Target, a head decoration protein from Desulfosarcina (the sequence shown may be one domain of it): MEVQDTEVVSQLIAGETHEMKPVTIASGAGELARGTVLGLVTASNQYNQHNPAGSDGTETARAILVGDVDATSEDVSALAYVLGKFRTSDLIWPGGITDTQKEAALLDLQDRGILVDTDWS
Starting antibody, heavy and light variable domains: VH: EVKLLESGPGLVQPSQTLSLTCTVSGFSVSTRSVSWVRQPPGKGLEWIAAIWGKNVKRYNSALKSRLSINRDTSKSQVFLKMNSLQTEDTAIYFCTRLQGNTQSQYWGPGTMVTVSS VL: DIQMTQSPPSLSASLGDKVTITCQASQDVYELLAWYQQKPGKAPRQLIRYTSNLDLGTPSRFSGSGSGRDFSFSISNVASEDIASYYCLQWFYLYTFGAGTKLEIK

Co-folded model of the target and the binder:
């Protein structure tokens, strides 16, 4: 149950400061919802869901998806947050992610200025 | 071929619980989202709820306290439950795959739900 | 919660006219806005995605523009098959349809 004053901002965003950039979501990423943690495929400079067990660059969390997309059959243009304050509970993680992996991803995001916490007020 | 088909009770009484089923083919509900949208007779469209892979669920804020969305991937079905029905819940209910930045245009034909004594 | 204010609620046009429908969002939705057409007795159909990108099969006489909070949808050279209700949809945060615009040919 959220505190009433956190409902003044959009779900996910926990502060007034945020930056977005256009990104390409790689074909084959499937259907992704707002709040999905993204990594960057370094060979293509395209984004995909963060994959902590990966080796293509997506093992490093780098951004948060702004709006829902379906990238099943083609590359799609989308927006991603690359800076800001976000609620951890509103992030969407890959299936099977461990607490240790999630903590590593949160540190990767923090190093880029994407701050996450459940207690932003 | 992608298809979505709604089924429901047709006529229900106020205060009862609505149960709707969307049966899909041509895609997996374990990886693809399904939304519910309703339209009262002669009125506009209202998004109600959606479910994504990884069991992410979203609800229209005004209706959230009465709604529950679930799925059964083995039956290729998505279910919408709405408690405490009122006459203003009378509408055609569609299941659909809403697509903001892709060309997917898949809607079911809709099912009419009438809430009256 | 994002509110979408669509106008006008109804519109009467002659064949060949240009018509314009507007939607205003209660907060910035960037370019995350789509336009839908619903013909009588039918399910809705997406015509335009991402503010201005025409879906496959959408005639080129349809167009969309705008960003942020203010969006427009236009039909040039209105034809009889364009008799329908039209809806904007924001998908930045949850999903909100505009109230709709019913287009009739006079």
């Amino acid at each position: 149950m959220e505190v009433q004053d956190t409902e003044v901002v959009s779900q996910l965003i926990a502060g007034e400061t945020h930056e977005m950039k256009p990104v390409t979501i790689a074909s084959g990423a499937g259907e992704l919802a707002r709040g999905t943690v993204l990594g960057l495929v370094t060979a293509s400079n395209q984004y995909n869901q963060h994959n902590p067990a990966g080796s293509d660059g997506t093992e490093t969390a780098r951004a948060i998806l702004v709006g829902d997309v379906d990238a099943t059959s083609e590359d799609v243009s989308a927006l991603a947050y690359v800076l800001g304050k976000f609620r951890t509970s509103d992030l969407i993680w890959p299936g099977g992610i461990t607490d240790t992996q999630k903590e590593a991803a949160l540190l990767d995001l923090q190093d880029r200025g994407i701050l996450v916490d459940t207690d932003w007020s | 071929e992608v298809k979505l088909l709604e089924s429901g009770p047709g006529l229900v009484q106020p205060s009862q619980t609505l149960s709707l089923t969307c049966t899909v083919s041509g895609f997996s509900v374990s990886t693809r989202s399904v939304s519910w949208v309703r339209q009262p007779p002669g009125k506009g469209l209202e998004w109600i709820a959606a479910i994504w892979g990884k069991n992410v669920k979203r609800y229209n804020s005004a209706l959230k306290s009465r709604l529950s969305i679930n799925r059964d991937t083995s039956k290729s079905q998505v279910f919408l439950k709405m408690n405490s029905l009122q006459t203003e819940d009378t509408a055609i209910y569609f299941c659909t795959r809403l697509q903001g930045n892709t060309q997917s245009q898949y809607w079911g034909p809709g099912t009419m739900v009438t809430v009256s004594s | 919660d994002i509110q979408m204010t669509q106008s006008p609620p109804s519109l009467s046009a002659s064949l060949g006219d240009k018509v314009t429908i507007t939607c205003q969002a209660s907060q910035d939705v960037y370019e995350l806005l789509a336009w839908y057409q619903q013909k009588p007795g039918k399910a809705p159909r997406q015509l335009i995605r991402y503010t201005s990108n025409l879906d496959l099969g959408t005639p080129s006489r349809f167009s969309g523009s705008g960003s942020g909070r203010d969006f427009s949808f236009s039909i040039s050279n209105v034809a009889s098959e364009d008799i329908a209700s039209y809806y904007c949809l924001q998908w930045f945060y949850l999903y909100t349809f505009g109230a709709g615009t019913k287009l009739e040919i006079k």

Residues are numbered sequentially along each chain as shown, so the antibody numbers follow no standard scheme. Proteins of this family typically attach to the outer surface of viral capsids. All structures and binding effects described here are computed from models, and no experiment has yet tested them.

The site on the target combines loops with the edge of a strand region. Its charged residues include Glu31, Arg34, Asp68 and Asp70, and nonpolar surface comes from Met20, Val66, Val69, Leu79 and Ile92. In the starting model the heavy chain covers most of the acidic part. Heavy Arg32 forms a salt bridge with target Asp70, heavy Arg97 bridges target Glu31 and Asp70, and heavy Ser33 hydrogen bonds to target Glu31. The light chain lies over the more nonpolar part, with light Tyr30 against target Met20 and Leu79 and light Phe92 against target Met20, Arg34 and Val66.

Each step below is compared with the parent sequence, meaning the best design up to that point. Mutations predicted to improve on the parent are carried forward, and all others are dropped.

Step 1 introduces heavy p.Thr31Asn/p.Arg32Tyr with light p.Tyr93Arg. Affinity for the target after these three mutations: predicted to be greatly reduced, so the parent sequence stays as it is. In the parent, heavy Arg32 (CDR-H1) pairs with target Asp70 and also hydrogen bonds to and packs against target Thr72. Heavy Thr31 makes only slight contact with target Glu31, and light Tyr93 (CDR-L3) rests on target Gln11. The model finds no reliable placement for the triple mutant, so its new contacts cannot be read. Tyrosine has no positive charge to offer Asp70, which may contribute, but the three changes are not separated.

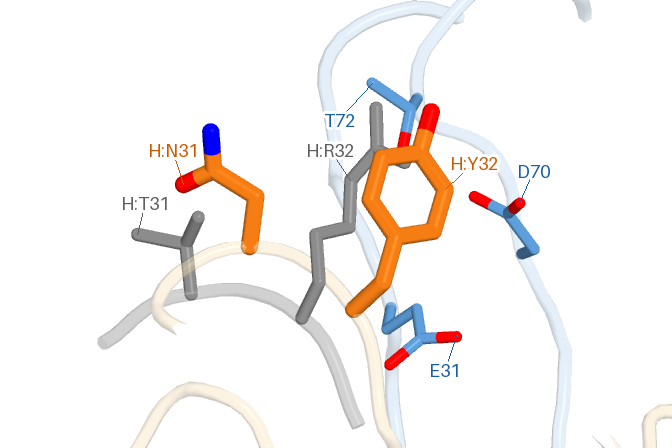
Heavy p.Thr31Asn/p.Arg32Tyr, with the old side chains in gray, the new ones in orange and target residues Glu31, Asp70 and Thr72 in blue. Only one of the repeated predictions is pictured each time, with dashes for its possible hydrogen bonds; the discussion ignores those that don't recur across predictions.

Step 2 introduces heavy p.Arg58Gln. I'd call this mutation a clear loser for binding the target, as far as the prediction goes, and it is not kept. Heavy Arg58 sits in CDR-H2, where its side chain hydrogen bonds to the backbone of target Arg34. With glutamine the modelled complex is too uncertain to show what replaces that bond. Glutamine is polar but shorter than arginine and uncharged, so it probably cannot reach the same partner as well.

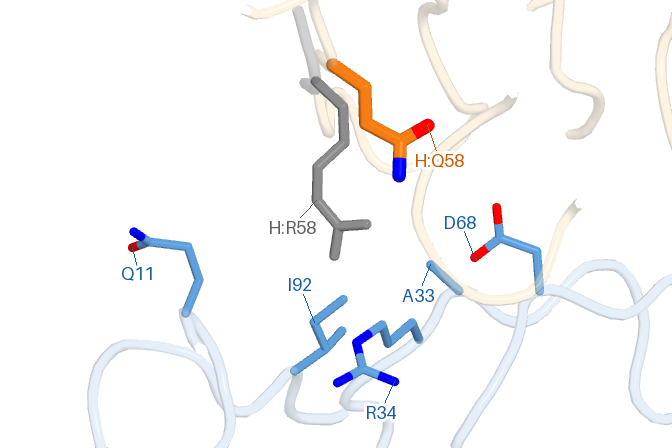
Heavy p.Arg58Gln, shown with target residues Gln11, Ala33, Arg34, Asp68 and Ile92.

Step 3 introduces heavy p.Ser33Pro. Once proline is introduced, the interaction between this binder and the target is predicted to weaken severely, and the parent sequence is retained. Heavy Ser33, in CDR-H1, hydrogen bonds to target Glu31 through both its backbone and its side chain. No dependable pose emerges for the proline variant. A likely factor is that proline has no hydroxyl group with which to hydrogen bond to the acidic Glu31.

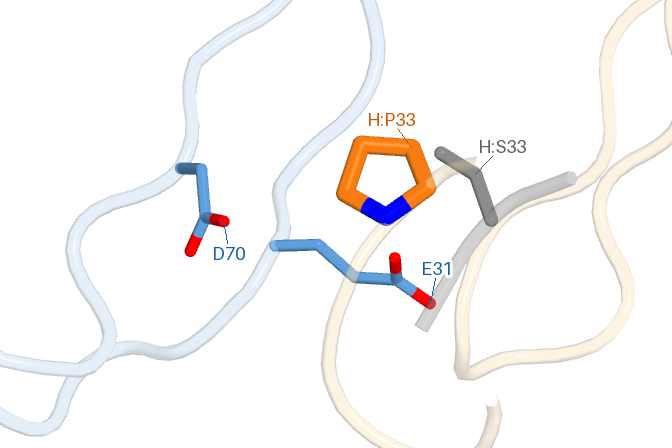
Heavy p.Ser33Pro, shown with target residues Glu31 and Asp70.

Step 4 returns to the same position with heavy p.Ser33Met. Predicted outcome: loss of affinity, plain but not as heavy as the losses above, and the mutation is dropped. The parent contacts are again the two kinds of hydrogen bond from heavy Ser33 to target Glu31. The methionine variant also lacks a trustworthy pose, so its own contacts stay unknown. Methionine is larger and nonpolar, and its side chain presumably cannot replace the serine hydroxyl beside a charged glutamate.

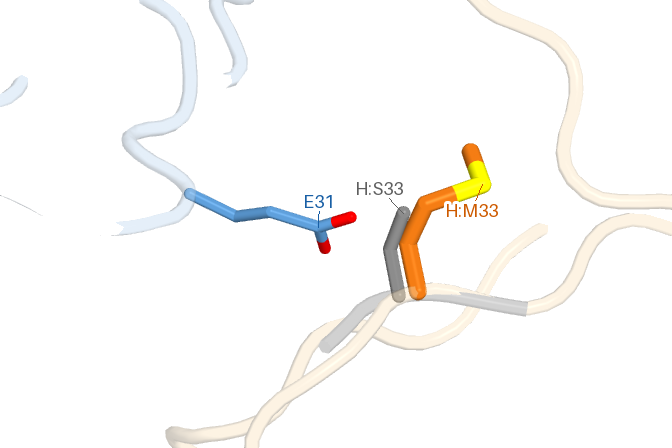
Heavy p.Ser33Met, shown with target residue Glu31.

Step 5 introduces heavy p.Trp52Phe. Affinity for the target after this mutation: predicted to be improved, and phenylalanine enters the parent sequence. Heavy Trp52, in CDR-H2, packs against target Glu31, Ala33 and Asp68. Heavy Phe52 keeps Ala33 and Asp68 but gives up Glu31, while the whole pose shifts. Elsewhere, heavy Asn101 now reaches target Val76 and light Leu32 reaches target Leu79, but light Trp91 loses target Gly67. The smaller aromatic ring may let the antibody settle differently, though the contacts lost and gained do not settle the matter.

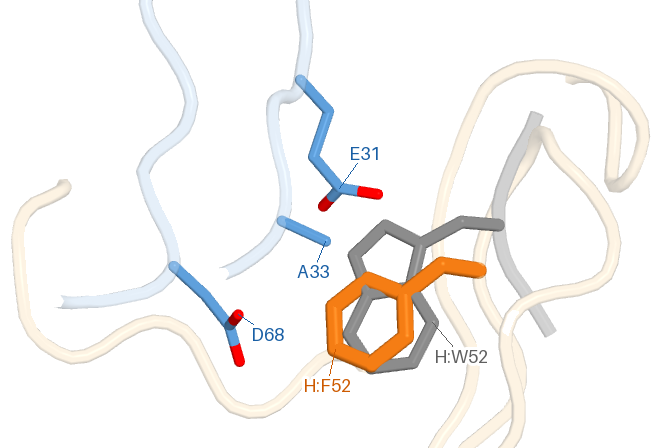
Heavy p.Trp52Phe, shown with target residues Glu31, Ala33 and Asp68.

Step 6 introduces heavy p.Ser33Ala on the new parent. I'd call it a loser for binding the target, with a large predicted loss, and serine stays. Heavy Ser33 still makes its backbone and side-chain hydrogen bonds to target Glu31 in this parent. The alanine model does not settle on a convincing pose. Alanine is as small as serine but has no hydroxyl group, which suggests that small size alone is not enough here. Why alanine is predicted to fare worse than methionine is not explained by the contacts.

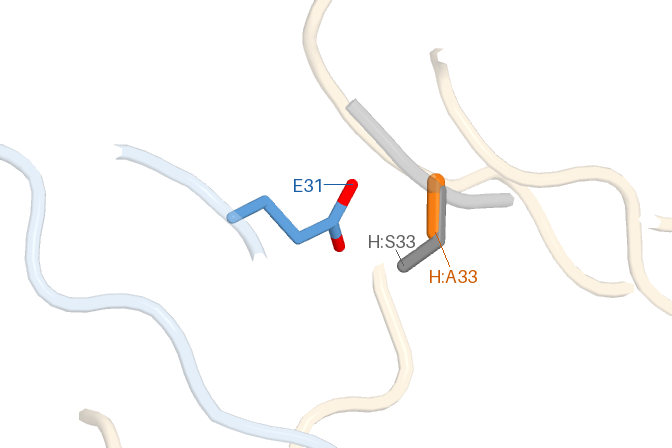
Heavy p.Ser33Ala, shown with target residue Glu31.

Step 7 introduces heavy p.Thr31Pro with light p.Tyr30Phe/p.Tyr93Pro. Once the three are introduced, the interaction between this binder and the target is expected to weaken greatly, and none is carried forward. Before the change, heavy Thr31 lies loosely near target Glu31, light Tyr30 (CDR-L1) packs on target Met20 and Leu79, and light Tyr93 packs on target Arg34. The variant's pose is not reliable enough to give new contacts. Proline offers less surface than tyrosine to cover Arg34, which may matter, but the loss cannot be assigned to any one mutation.

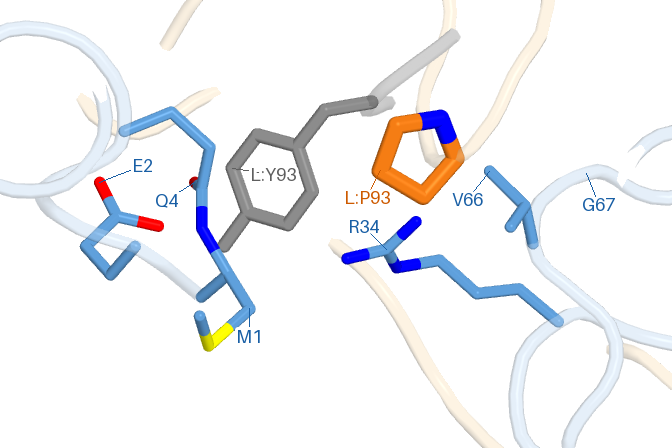
Light p.Tyr93Pro, with the variant laid onto the earlier design's pose, near target residues Met1, Glu2, Gln4, Arg34, Val66 and Gly67.

Step 8 introduces light p.Glu31Phe. Predicted outcome: gain of affinity, and the mutation joins the parent sequence. Light Glu31, in CDR-L1, makes only marginal contact with target Leu79. Light Phe31 packs firmly against that leucine, and light Trp91 regains its contact with target Gly67. Exchanging a charged side chain for a large nonpolar one plausibly suits a leucine surface.

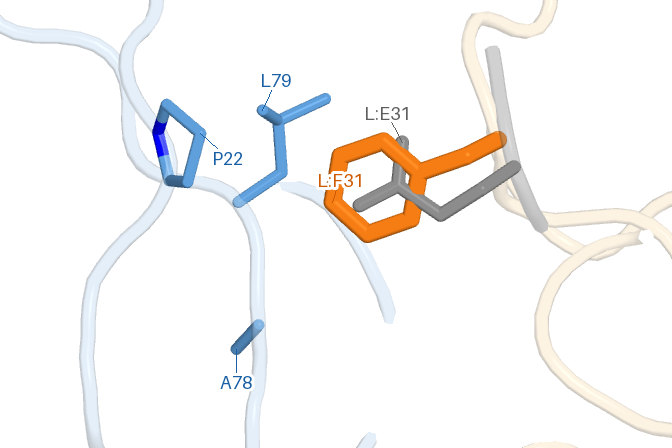
Light p.Glu31Phe, shown with target residues Pro22, Ala78 and Leu79.

Step 9 introduces light p.Tyr95Ser. Affinity for the target after this mutation: predicted to be strongly reduced, so tyrosine remains. Light Tyr95, in CDR-L3, hydrogen bonds through its side chain to target Asp68. The serine model gives no pose firm enough to interpret. Serine also carries a hydroxyl group, but on a much shorter side chain, so it probably falls short of the aspartate.

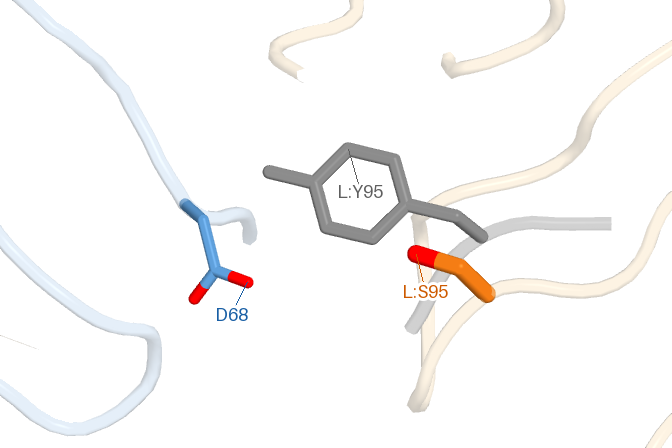
Light p.Tyr95Ser, shown with target residue Asp68.

Step 10 introduces heavy p.Gln99Met with light p.Tyr30His/p.Phe92Leu. I'd call the combination a winner for binding the target, by prediction, and all three mutations are carried forward. In CDR-H3, heavy Gln99 hydrogen bonds to target Glu31, whereas heavy Met99 packs across target Glu31, Asp68, Val69 and Asp70. Light His30 keeps the tyrosine's contacts with target Met20 and Leu79. Light Leu92 keeps target Met20 and Val66 and its backbone hydrogen bond to target Arg34, but loses Leu79. Light Phe31 gains target Ala78, and light Trp91 again loses Gly67. Methionine's broader nonpolar contact could help, but nothing here isolates it from the other two.

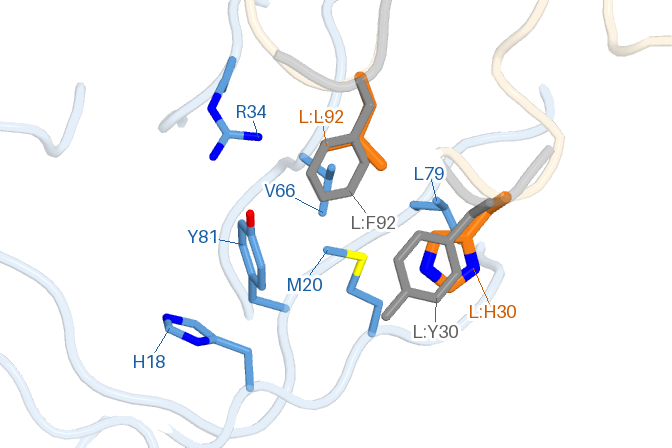
Light p.Tyr30His/p.Phe92Leu, shown with target residues His18, Met20, Arg34, Val66, Leu79 and Tyr81.

Step 11 introduces light p.Tyr50Trp. Once tryptophan is introduced, the interaction between this binder and the target is predicted to weaken by a large margin, and the parent keeps tyrosine. Light Tyr50, in CDR-L2, packs on target Ser77 and hydrogen bonds to its backbone. Light Trp50 packs on target Ser77 and Ala78 but loses that hydrogen bond. The pose also shifts: heavy Met99 leaves target Asp70, and light Phe31 leaves target Pro22 and Ala78. The bulkier tryptophan may push neighboring contacts out of place.

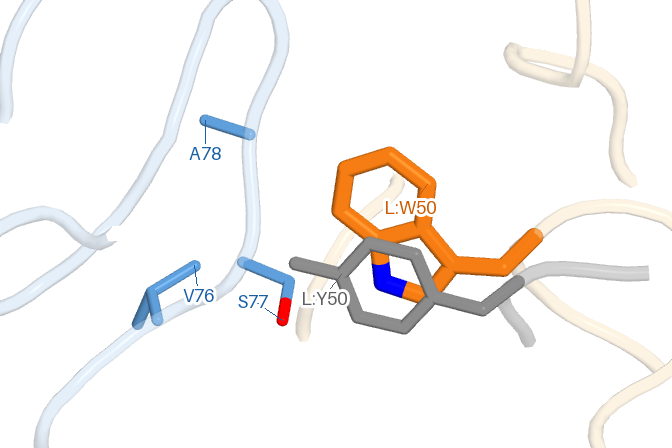
Light p.Tyr50Trp, shown with target residues Val76, Ser77 and Ala78.

Step 12 introduces heavy p.Asn101Arg. Predicted outcome: a large loss of affinity, and asparagine stays. Heavy Asn101, in CDR-H3, packs on target Val69 and Val76 and hydrogen bonds to the backbone of target Asp70. Heavy Arg101 turns to target Glu74 instead, forming a salt bridge. Light Trp91 gains Gly67, while light Phe31 loses Pro22 and light Tyr50 loses its packing on Ser77. The new charge pair apparently does not repay the contacts given up.

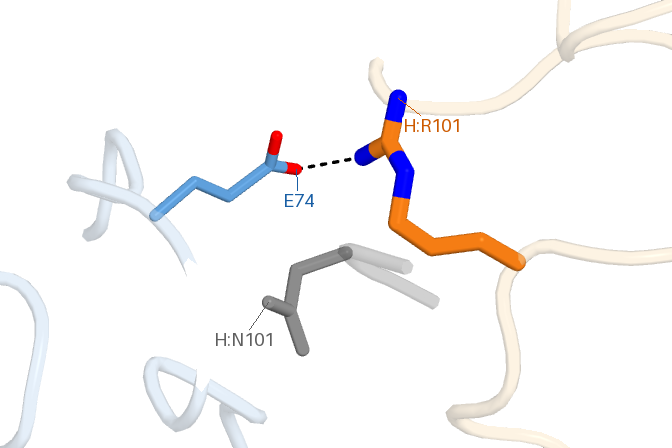
Heavy p.Asn101Arg, with the old binder laid onto the new pose, near target residue Glu74.

Step 13 introduces heavy p.Arg32Lys. Affinity for the target after this mutation: predicted to be improved, and lysine enters the parent sequence. Heavy Arg32 holds a salt bridge with target Asp70 and both hydrogen bonds to and packs on target Thr72. Heavy Lys32 shows the same set of contacts. Keeping the positive charge likely explains why the change is tolerated, but the contacts do not show why lysine should be better.

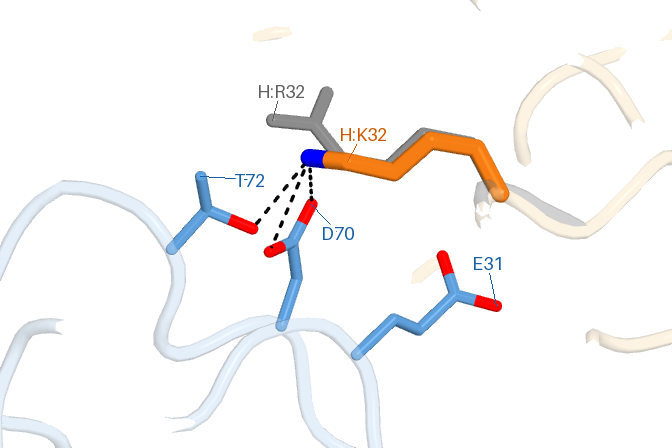
Heavy p.Arg32Lys, with the old binder laid onto the new pose, near target residues Glu31, Asp70 and Thr72.

Step 14 introduces heavy p.Gly100Pro with light p.Tyr93Asp. I'd call the pair a winner for binding the target, again by prediction, and both mutations are kept. Heavy residue 100, in CDR-H3, has no lasting contact with the target as either glycine or proline. Light Tyr93 packs on target Gln11 and Arg34. Light Asp93 gives up Gln11, keeps its packing on Arg34 and adds a salt bridge to it, along with a hydrogen bond to target Ser10. Light Trp91 also gains a hydrogen bond to the backbone of target Asp68. The opposite charges of aspartate and Arg34 offer a plausible reason, but the share owed to proline is unknown.

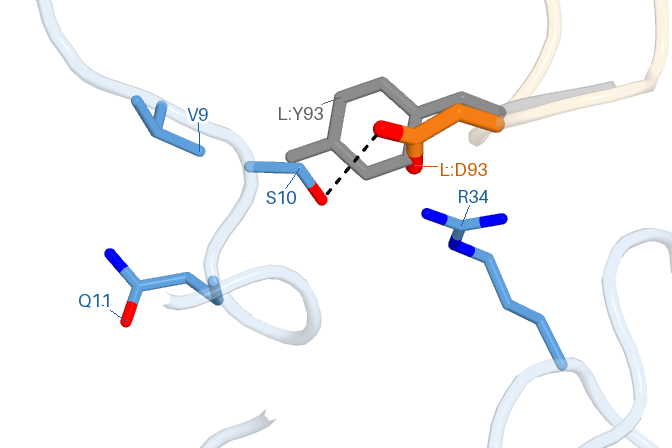
Light p.Tyr93Asp, shown with target residues Val9, Ser10, Gln11 and Arg34.

The product of step 14 is the best design overall, and its predicted affinity is far better than that of the starting antibody.
Final antibody, heavy and light variable domains: VH: EVKLLESGPGLVQPSQTLSLTCTVSGFSVSTKSVSWVRQPPGKGLEWIAAIFGKNVKRYNSALKSRLSINRDTSKSQVFLKMNSLQTEDTAIYFCTRLMPNTQSQYWGPGTMVTVSS VL: DIQMTQSPPSLSASLGDKVTITCQASQDVHFLLAWYQQKPGKAPRQLIRYTSNLDLGTPSRFSGSGSGRDFSFSISNVASEDIASYYCLQWLDLYTFGAGTKLEIK

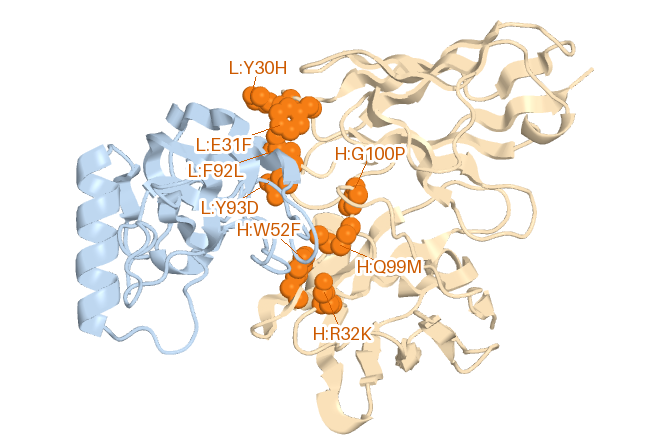
The whole final complex, with the target in pale blue, the binder in pale orange and the side chains that differ from the start as orange spheres.

Taken together, the predictions favor a binder that matches each patch of this target in kind. Toward the acidic residues, heavy position 32 favors a positive charge, with lysine ahead of arginine; tyrosine appears there only in a losing combination. Heavy Arg97, never varied, bridges target Glu31 and Asp70 in the final model. Heavy position 33 favors serine, since proline, methionine and alanine all lose, and a side chain that cannot hydrogen bond to Glu31 is best avoided. Heavy Arg58 and light Tyr95 also look worth keeping, as the one shorter polar replacement tried at each is costly.

Over the nonpolar strand region, light position 31 favors a large aromatic side chain rather than a charged one. Light Tyr50 and heavy Asn101 each pair packing with a hydrogen bond to the target's backbone, and a larger replacement at either is predicted to be harmful, even when it brings a new salt bridge. Heavy position 52 favors phenylalanine over tryptophan.

Other lessons are less certain because mutations arrive together. Near target Arg34, light position 93 does well with a negative charge, while arginine and proline occur only in losing sets. Methionine at heavy 99, histidine at light 30 and leucine at light 92 succeed as a group, and proline at heavy 100 is never tested alone. Each of these needs testing singly before it is treated as a rule.